# Design review: a minibinder for a Flavobacterium DUF3997 protein

The target was a DUF3997 domain-containing protein from Flavobacterium.

Target sequence: MFISFVSCDPYDNRLTIINRTNLSLVISDRLWSKDTSIYNNKIAIDNFEFYEYQVLPYSSKKITTSGSWDRGFKNDTLVILIYNKEAILKKRVEKPSENYDIEQIIYVSRNYIKKNDWKINVNPKKTSKIVRL

Starting binder sequence: MSPFLRELDRLAQQLGYGIKAAQAKGFKDFADMHRAFREVFDKVVDSSPKLKKNKEKVMKGFDEIMDEAERKGLSMNELFQKLFLLMAKYL

Predicted structure:
Amino acid sequence: MFISFVSCDPYDNRLTIINRTNLSLVISDRLWSKDTSIYNNKIAIDNFEFYEYQVLPYSSKKITTSGSWDRGFKNDTLVILIYNKEAILKKRVEKPSENYDIEQIIYVSRNYIKKNDWKINVNPKKTSKIVRL
Amino acid sequence: MSPFLRELDRLAQQLGYGIKAAQAKGFKDFADMHRAFREVFDKVVDSSPKLKKNKEKVMKGFDEIMDEAERKGLSMNELFQKLFLLMAKYL
């Protein structure tokens, strides 16, 4: 009997974002780390990797992270940040020293994401930008 | 999205991919990096009628930004933001 060895893929592409809005979205997973560079985001927006986190209107995309998405769970909750791409571009031109505005904050439980095959629907924002799944 | 922001976004994406590809090849020194990034930026400028209309001024601005990057040790993110704003200025 071979013991199945665990192969650590240096990248994890399980997460699928399904964009159900008319906005181009930019996806980030850094809010729960409290890394303020996400909010004042020369790195997040100037960095080639953040252009890879775009999801076009009414489209789906697998979002890849280095290592494993499992390392991002805290108290069985993963935090996904949703940005409006147009708002980011405007902020970079007009007020480059200011933080970007977050369109939505999605708190997704480990149970929900496993039950839903690692798919997250992003719907048009209601009055609150917080979404709990 | 406005035509201005749409064009700027397209050019920034083209620039970002081109710079990443150039970095993957490596550089001997800063002058080598400057030449490699200049080839990338030149193609980005040529892909835009508006930037191309002012190509001499835009390419002079590029060289000045690269000289500043060498002198001050700008990070790649700082460099990219300056090039982003340079393109925005001439669109």
């Amino acid at each position: 009997m071979f013991i199945s060895f665990v192969s650590c893929d240096p990248y994890d592409n399980r997460l699928t974002i399904i964009n159900r809005t008319n906005l181009s979205l930019v996806i980030s997973d850094r809010l729960w780390s409290k890394d303020t560079s996400i909010y004042n985001n020369k790195i997040a927006i100037d960095n080639f990797e953040f252009y890879e986190y775009q999801v076009l209107p009414y489209s789906s995309k697998k979002i890849t992270t280095s290592g494993s998405w499992d390392r991002g769970f805290k108290n069985d909750t993963l935090v996904i940040l949703i940005y409006n791409k147009e708002a980011i571009l405007k902020k970079r031109v007009e007020k480059p020293s200011e933080n970007y505005d977050i369109e939505q904050i999605i708190y997704v439980s480990r149970n929900y994401i496993k039950k839903n095959d690692w798919k997250i629907n992003v719907n048009p924002k209601k009055t609150s930008k917080i979404v709990r799944l | 999205m406005s035509p201005f922001l749409r064009e700027l976004d397209r050019l920034a994406q083209q620039l970002g991919y081109g710079i990443k590809a150039a970095q993957a090849k490596g550089f001997k020194d800063f002058a080598d990096m400057h030449r490699a990034f200049r080839e990338v930026f030149d193609k980005v400028v040529d892909s835009s009628p508006k930037l191309k209309k002012n190509k001499e001024k835009v390419m002079k601005g590029f060289d000045e930004i690269m000289d500043e990057a060498e002198r001050k040790g700008l990070s790649m993110n700082e460099l990219f933001q300056k090039l982003f704003l340079l393109m925005a200025k001439y669109l």

All structures and binding effects described here were computed, and would need experiments to confirm them.

## Gln81Met

The Gln81Met variant looked like an improvement in predicted binding and became the working design. On binder helix 4, glutamine had hydrogen-bonded to the backbone of target Arg92, whereas methionine rested against that residue. A flexible nonpolar side chain may suit the hydrocarbon stretch of the arginine better than an amide does.

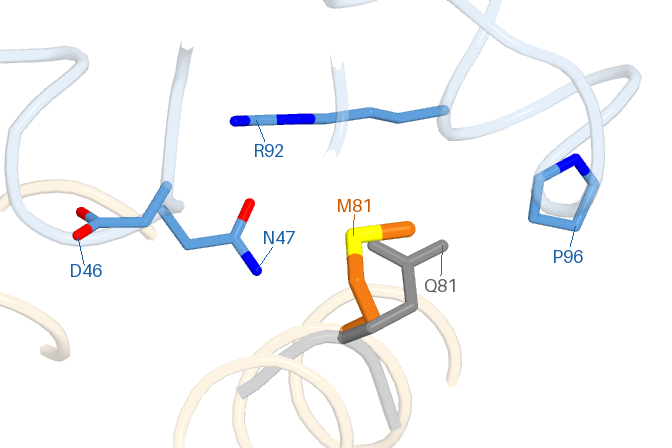
Gln81Met near target Asp46, Asn47, Arg92 and Pro96, with the old side chain gray, the new one orange and target residues blue. Here and below, any dashes link polar atoms that lie close in one sampled model; some don't hold up in repeat predictions, and the text doesn't count them.

## Met76Phe

With Met76Phe, the modelled grip on the target neither tightened nor loosened, and the change was set aside. The helix 4 methionine had leaned on target Phe48, while phenylalanine made no lasting contact, suggesting that this interaction was dispensable.

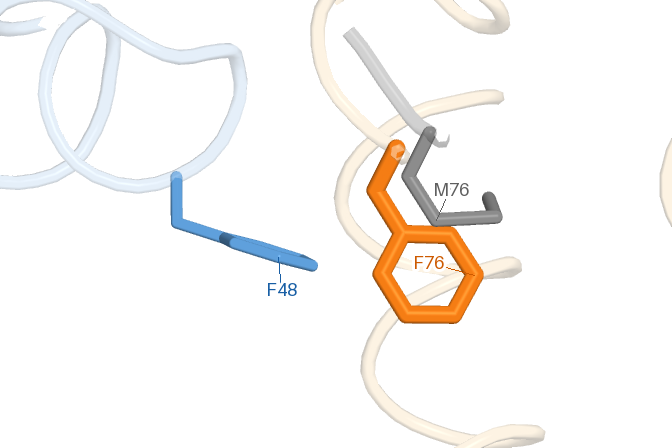
Met76Phe beside target Phe48.

## Gln23Asn

Given Gln23Asn, expected binding was essentially unaltered, so the working design stood. Glutamine on helix 1 had only grazed target Phe48, and the shorter asparagine lost that marginal contact.

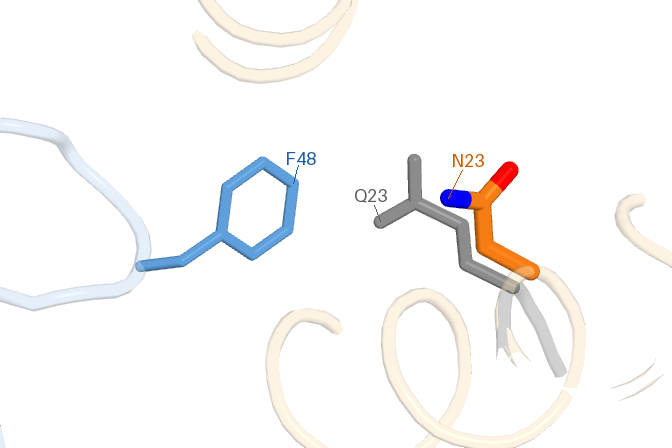
Gln23Asn and target Phe48.

## Leu8Ser

Following Leu8Ser, the complex showed severely impaired predicted binding, and leucine stayed. This helix 1 residue had merely brushed target Val93, yet the serine variant could not be placed reliably on the target. So light a contact hardly explains the loss; leucine may instead support the binder's own hydrophobic packing.

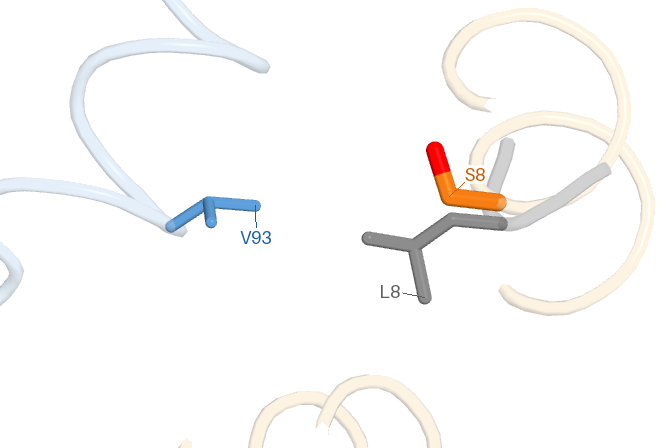
Leu8Ser, laid onto the earlier design's pose, near target Val93.

## Leu85Phe

Leu85Phe looked like a step backward in predicted binding and was dropped. Both side chains reached from helix 4 to target Pro96, so the contacts did not explain the decline. The larger, rigid ring may have fitted less comfortably.

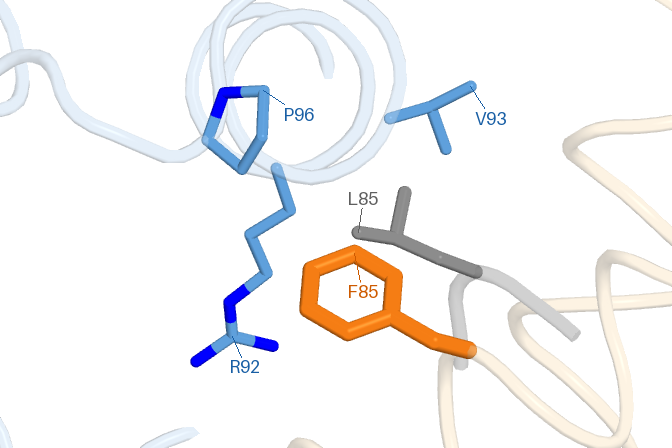
Leu85Phe with target Arg92, Val93 and Pro96.

## Asn77Asp

The computed grip of the Asn77Asp variant was about the same, and asparagine was retained. From helix 4, it had touched target Asp46 and hydrogen-bonded with target Asn47 through backbone groups. Aspartate instead met target Ile45 and bonded to the backbone of Asp46, while binder Lys20 lost its salt bridge to target Glu52. This loop appeared to accept alternative polar arrangements.

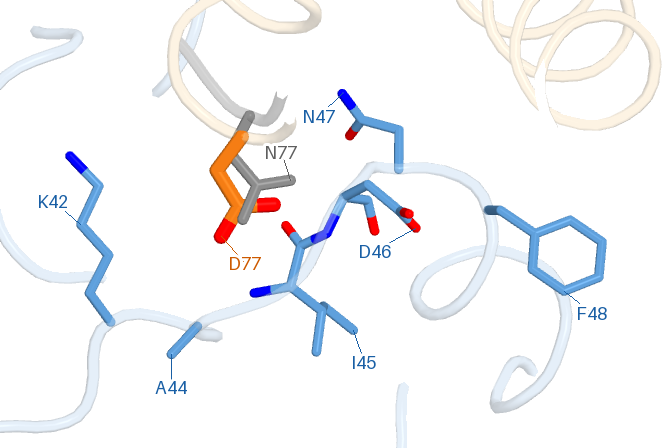
Asn77Asp beside target Lys42 and Ala44 through Phe48.

## Leu5Thr

Given Leu5Thr, expected binding was sharply diminished, and the change was rejected. Leucine on helix 1 had lain against target Leu89 and Lys90. Threonine reached only Leu89, and binder Met1 lost its contact with that residue. A shorter, more polar side chain probably covered this greasy patch poorly.

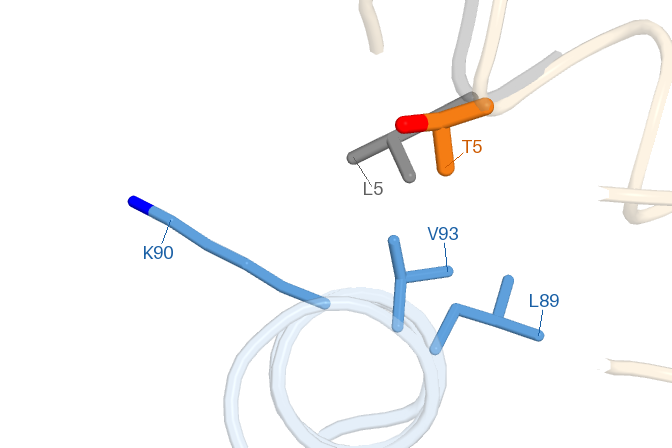
Leu5Thr facing target Leu89, Lys90 and Val93.

## Phe84Ile

Following Phe84Ile, predicted binding was badly impaired, so phenylalanine remained. Its ring on helix 4 had spanned target Leu89, Arg92 and Val93, whereas the isoleucine variant had no dependable binding orientation. Hydrophobicity alone was apparently insufficient without the ring's reach and flat face.

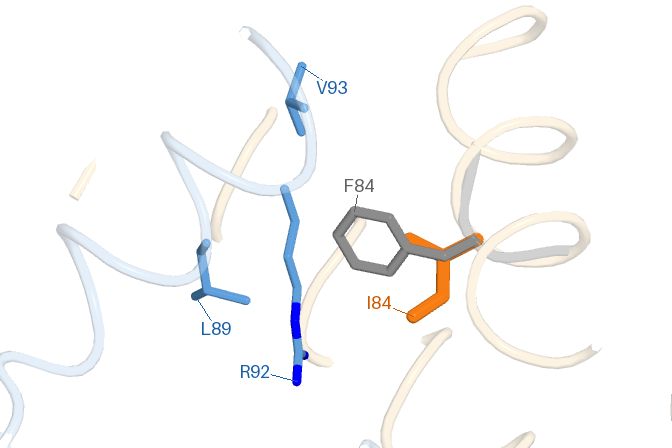
Phe84Ile, overlaid on the earlier design's pose, with target Leu89, Arg92 and Val93.

## Asp9Trp

Asp9Trp looked like a large step backward in modelled binding and was discarded. Aspartate on helix 1 had formed a salt bridge with target Lys85, hydrogen-bonded to target Tyr51 through both side chain and backbone, and nestled against Tyr51 and Leu89. With tryptophan, the binder's placement became uncertain, plausibly because a bulky neutral ring could not reproduce that compact polar network.

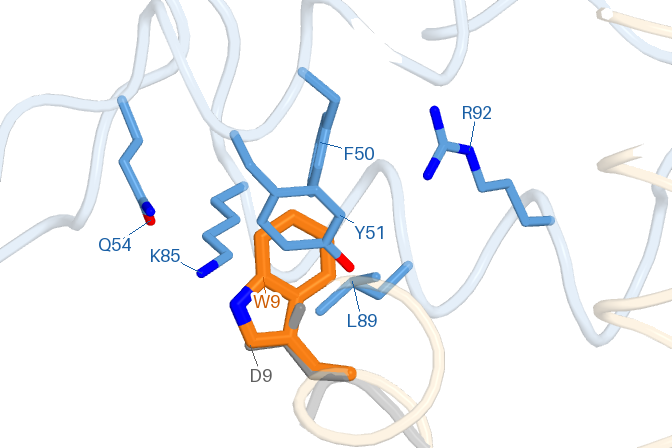
Asp9Trp, laid onto the earlier design's pose, among target Tyr51, Lys85 and Leu89.

## Leu5Lys

The predicted grip of the Leu5Lys variant loosened drastically, and it was not kept. Where leucine had covered target Leu89 and Lys90, lysine left no reliable arrangement of the complex. Its positive charge may have been unwelcome beside Lys90, but the threonine result pointed to a broader need for nonpolar bulk.

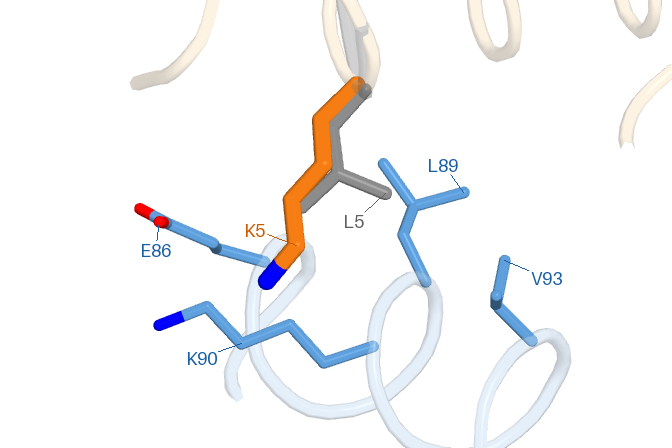
Leu5Lys, overlaid on the earlier design's pose, near target Glu86, Leu89, Lys90 and Val93.

## Leu8Gln

Given Leu8Gln, expected binding was greatly diminished, and leucine again stayed. Its faint contact with target Val93 gave way to an uncertain complex. Glutamine is much closer to leucine in size than serine is, so the shared problem was more likely polarity, perhaps within the binder itself.

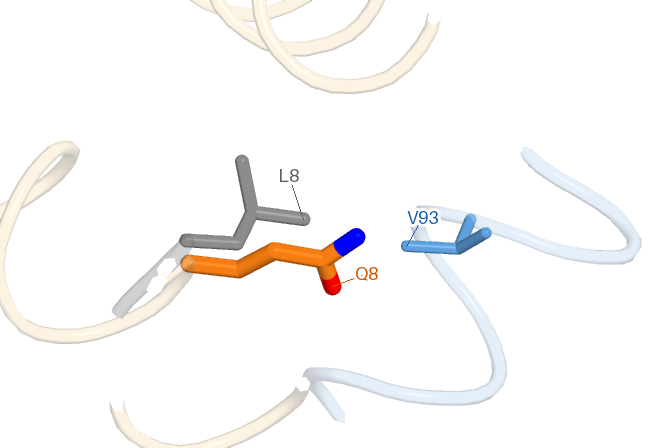
Leu8Gln, laid onto the earlier design's pose, beside target Val93.

## Asp9Ile

Following Asp9Ile, computed binding was heavily impaired, and the working design stood. Isoleucine could supply neither aspartate's charge for target Lys85 nor its side-chain hydrogen bond to target Tyr51, and no trustworthy placement emerged. Tryptophan's bulk was therefore unlikely to have been the only difficulty at this position.

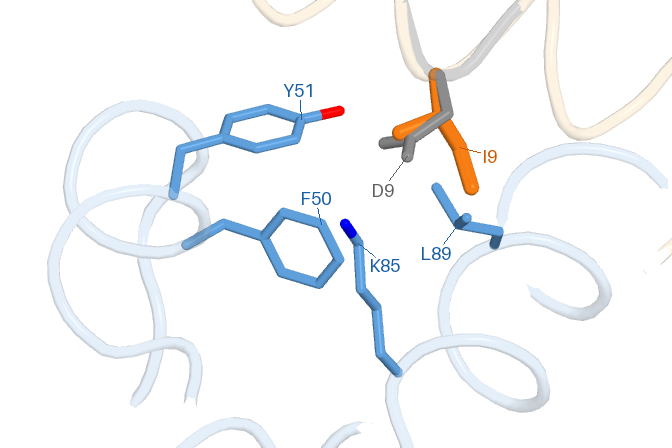
Asp9Ile, overlaid on the earlier design's pose, with target Phe50, Tyr51, Lys85 and Leu89.

## Phe4Tyr/Phe80Tyr

Phe4Tyr/Phe80Tyr looked like an improvement in predicted binding, and both changes entered the working design. On helix 1, Tyr4 touched target Val93 more lightly than phenylalanine had. On helix 4, Tyr80 preserved the contacts with target Asn47 and Phe48. The added hydroxyls may suit partly exposed positions, but the contacts did not explain the gain, and neither change could be credited alone.

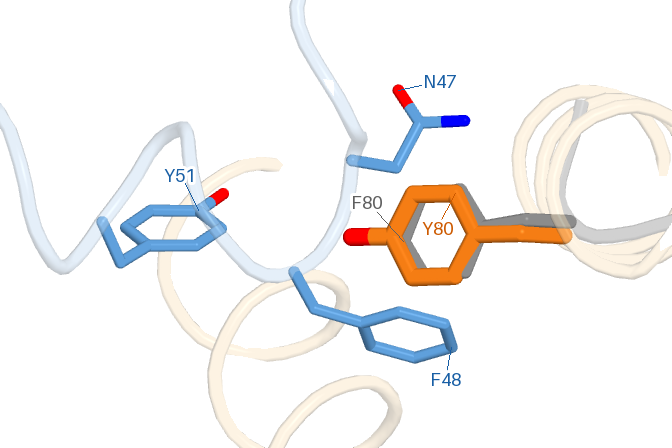
Phe80Tyr with target Asn47, Phe48 and Tyr51.

## Gln13Pro

The modelled grip of the Gln13Pro variant loosened greatly, and glutamine was kept. Both residues touched target Tyr51, but the binder shifted. Its Asp9 lost the hydrogen bonds to Tyr51, and its Tyr80 left target Asn47. Binder Tyr17 and Lys20 gained contact with target Phe50, and Tyr17 bonded to the Tyr51 backbone, without making up the loss. Proline lacks a backbone hydrogen-bond donor and probably distorted helix 1.

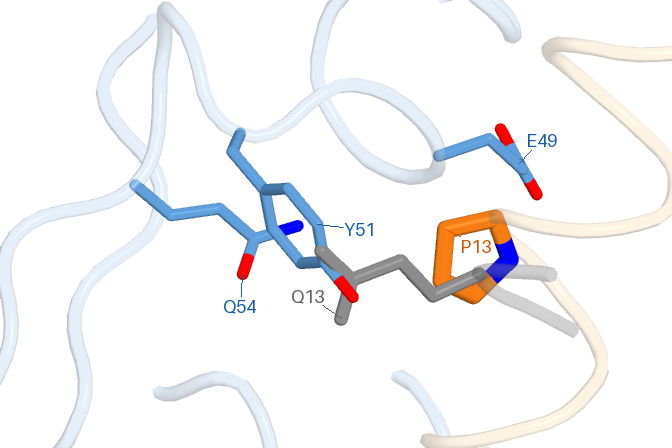
Gln13Pro near target Glu49, Tyr51 and Gln54.

## Asp9Glu

Given Asp9Glu, expected binding was strongly diminished, so aspartate remained. Glutamate kept the salt bridge to target Lys85 and the contact with Leu89, but lost Tyr51. The binder moved: its Ala12 and Gln13 met target Glu49, Gln13 exchanged target Tyr51 for a hydrogen bond to Gln54, and Met1 left target Leu89. Taken together, the position 9 variants suggested that aspartate's short reach mattered along with its charge.

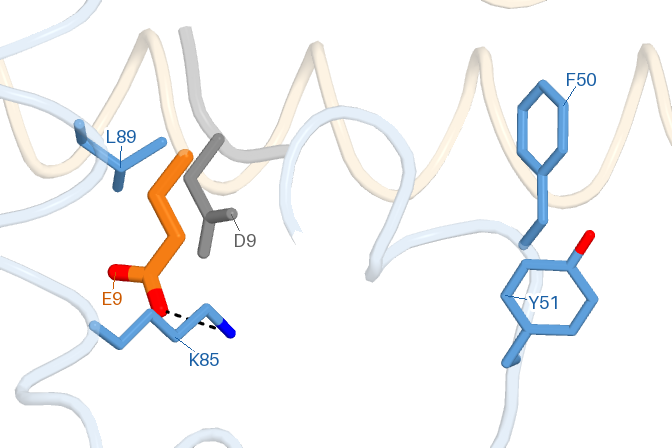
Asp9Glu among target Phe50, Tyr51, Lys85 and Leu89.

## Tyr17Ile

Following Tyr17Ile, the complex showed impaired predicted binding, and the change was dropped. Tyrosine on helix 1 had hydrogen-bonded to target Glu52, whereas isoleucine made no persistent contact. It probably lacked both the length and the donor group needed to engage that carboxylate.

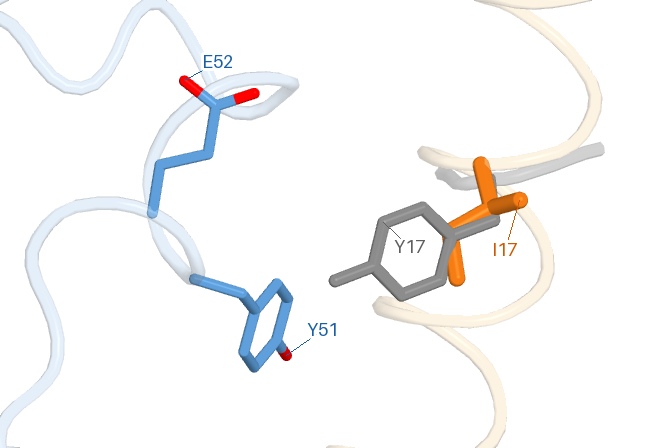
Tyr17Ile beside target Tyr51 and Glu52.

## Tyr80Gln/Ala88Tyr

Tyr80Gln/Ala88Tyr looked like a major step backward in computed binding, and neither change was kept. On helix 4, Gln80 traded tyrosine's packing against target Asn47 and Phe48 for a hydrogen bond to Asn47. Tyr88 pressed against target Val93, which alanine had only skimmed. The binder shifted, bringing its Asn77 to target Ala44 and the Ile45 backbone. Lost aromatic packing, added bulk or both could have been responsible.

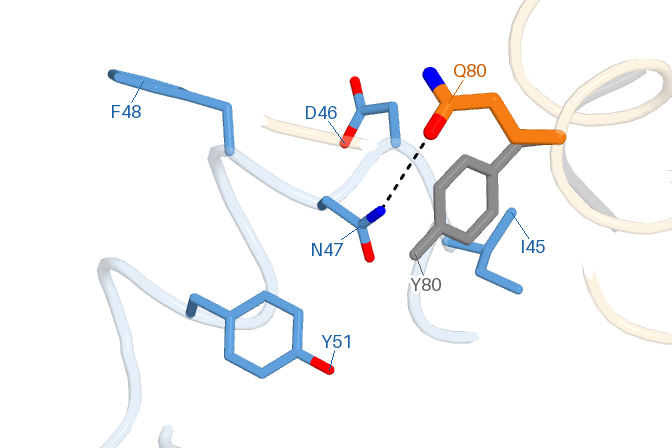
Tyr80Gln with target Ile45 through Phe48, and Tyr51.

## Phe37Leu

The predicted grip of the Phe37Leu variant tightened, and it became the working design. Neither side chain at this helix 2 position made sustained contact with the target, so the contacts offered no explanation. Leucine may have helped indirectly through the binder's internal packing.

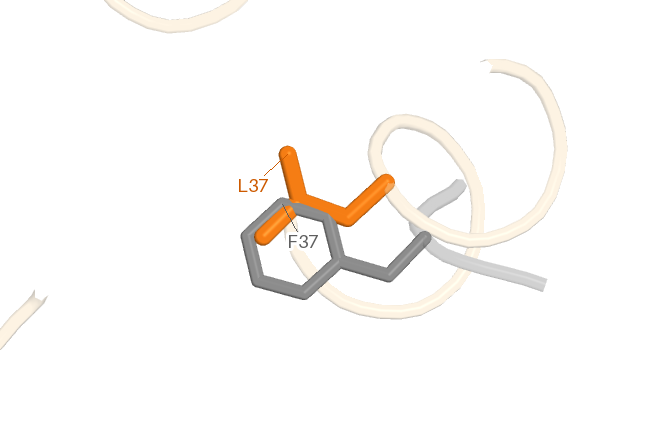
Phe37Leu, with no target residue close enough to be drawn.

## The resulting design

The best design combined Phe4Tyr/Phe37Leu/Phe80Tyr/Gln81Met. Its predicted binding was far better than that of the starting design, and its interface was modelled with confidence.

Final binder sequence: MSPYLRELDRLAQQLGYGIKAAQAKGFKDFADMHRALREVFDKVVDSSPKLKKNKEKVMKGFDEIMDEAERKGLSMNELYMKLFLLMAKYL

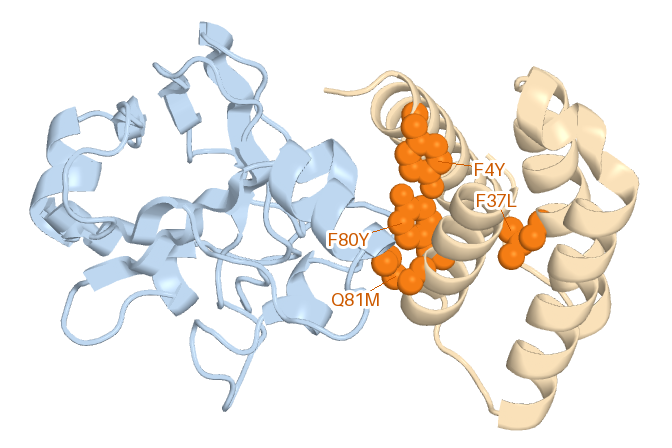
The whole final complex, with the target pale blue, the binder pale orange and side chains that differ from the start as orange spheres.

## What the predictions favor

The predictions favor nonpolar coverage of the target helix bearing Leu89, Lys90, Arg92 and Val93, supplied by leucine at binder position 5, phenylalanine at 84 and methionine at 81. Leucine was also preferred to phenylalanine at 85, against target Pro96.

Beside that patch, they favor aspartate at binder position 9, whose charge and length let it engage target Lys85 and Tyr51 together. Tyrosine at 17 was preferred to isoleucine, probably as a donor to target Glu52. An aromatic ring at 80 appears to suit target Asn47 and Phe48, although that evidence came only from paired changes. Leucines at binder positions 8 and 37 were favored despite little or no target contact, while 23, 76 and 77 tolerated the changes tried.

The predictions argue against polar residues at binder positions 5 and 8, a smaller aliphatic residue at 84, proline at 13, and replacing Asp9, even with glutamate.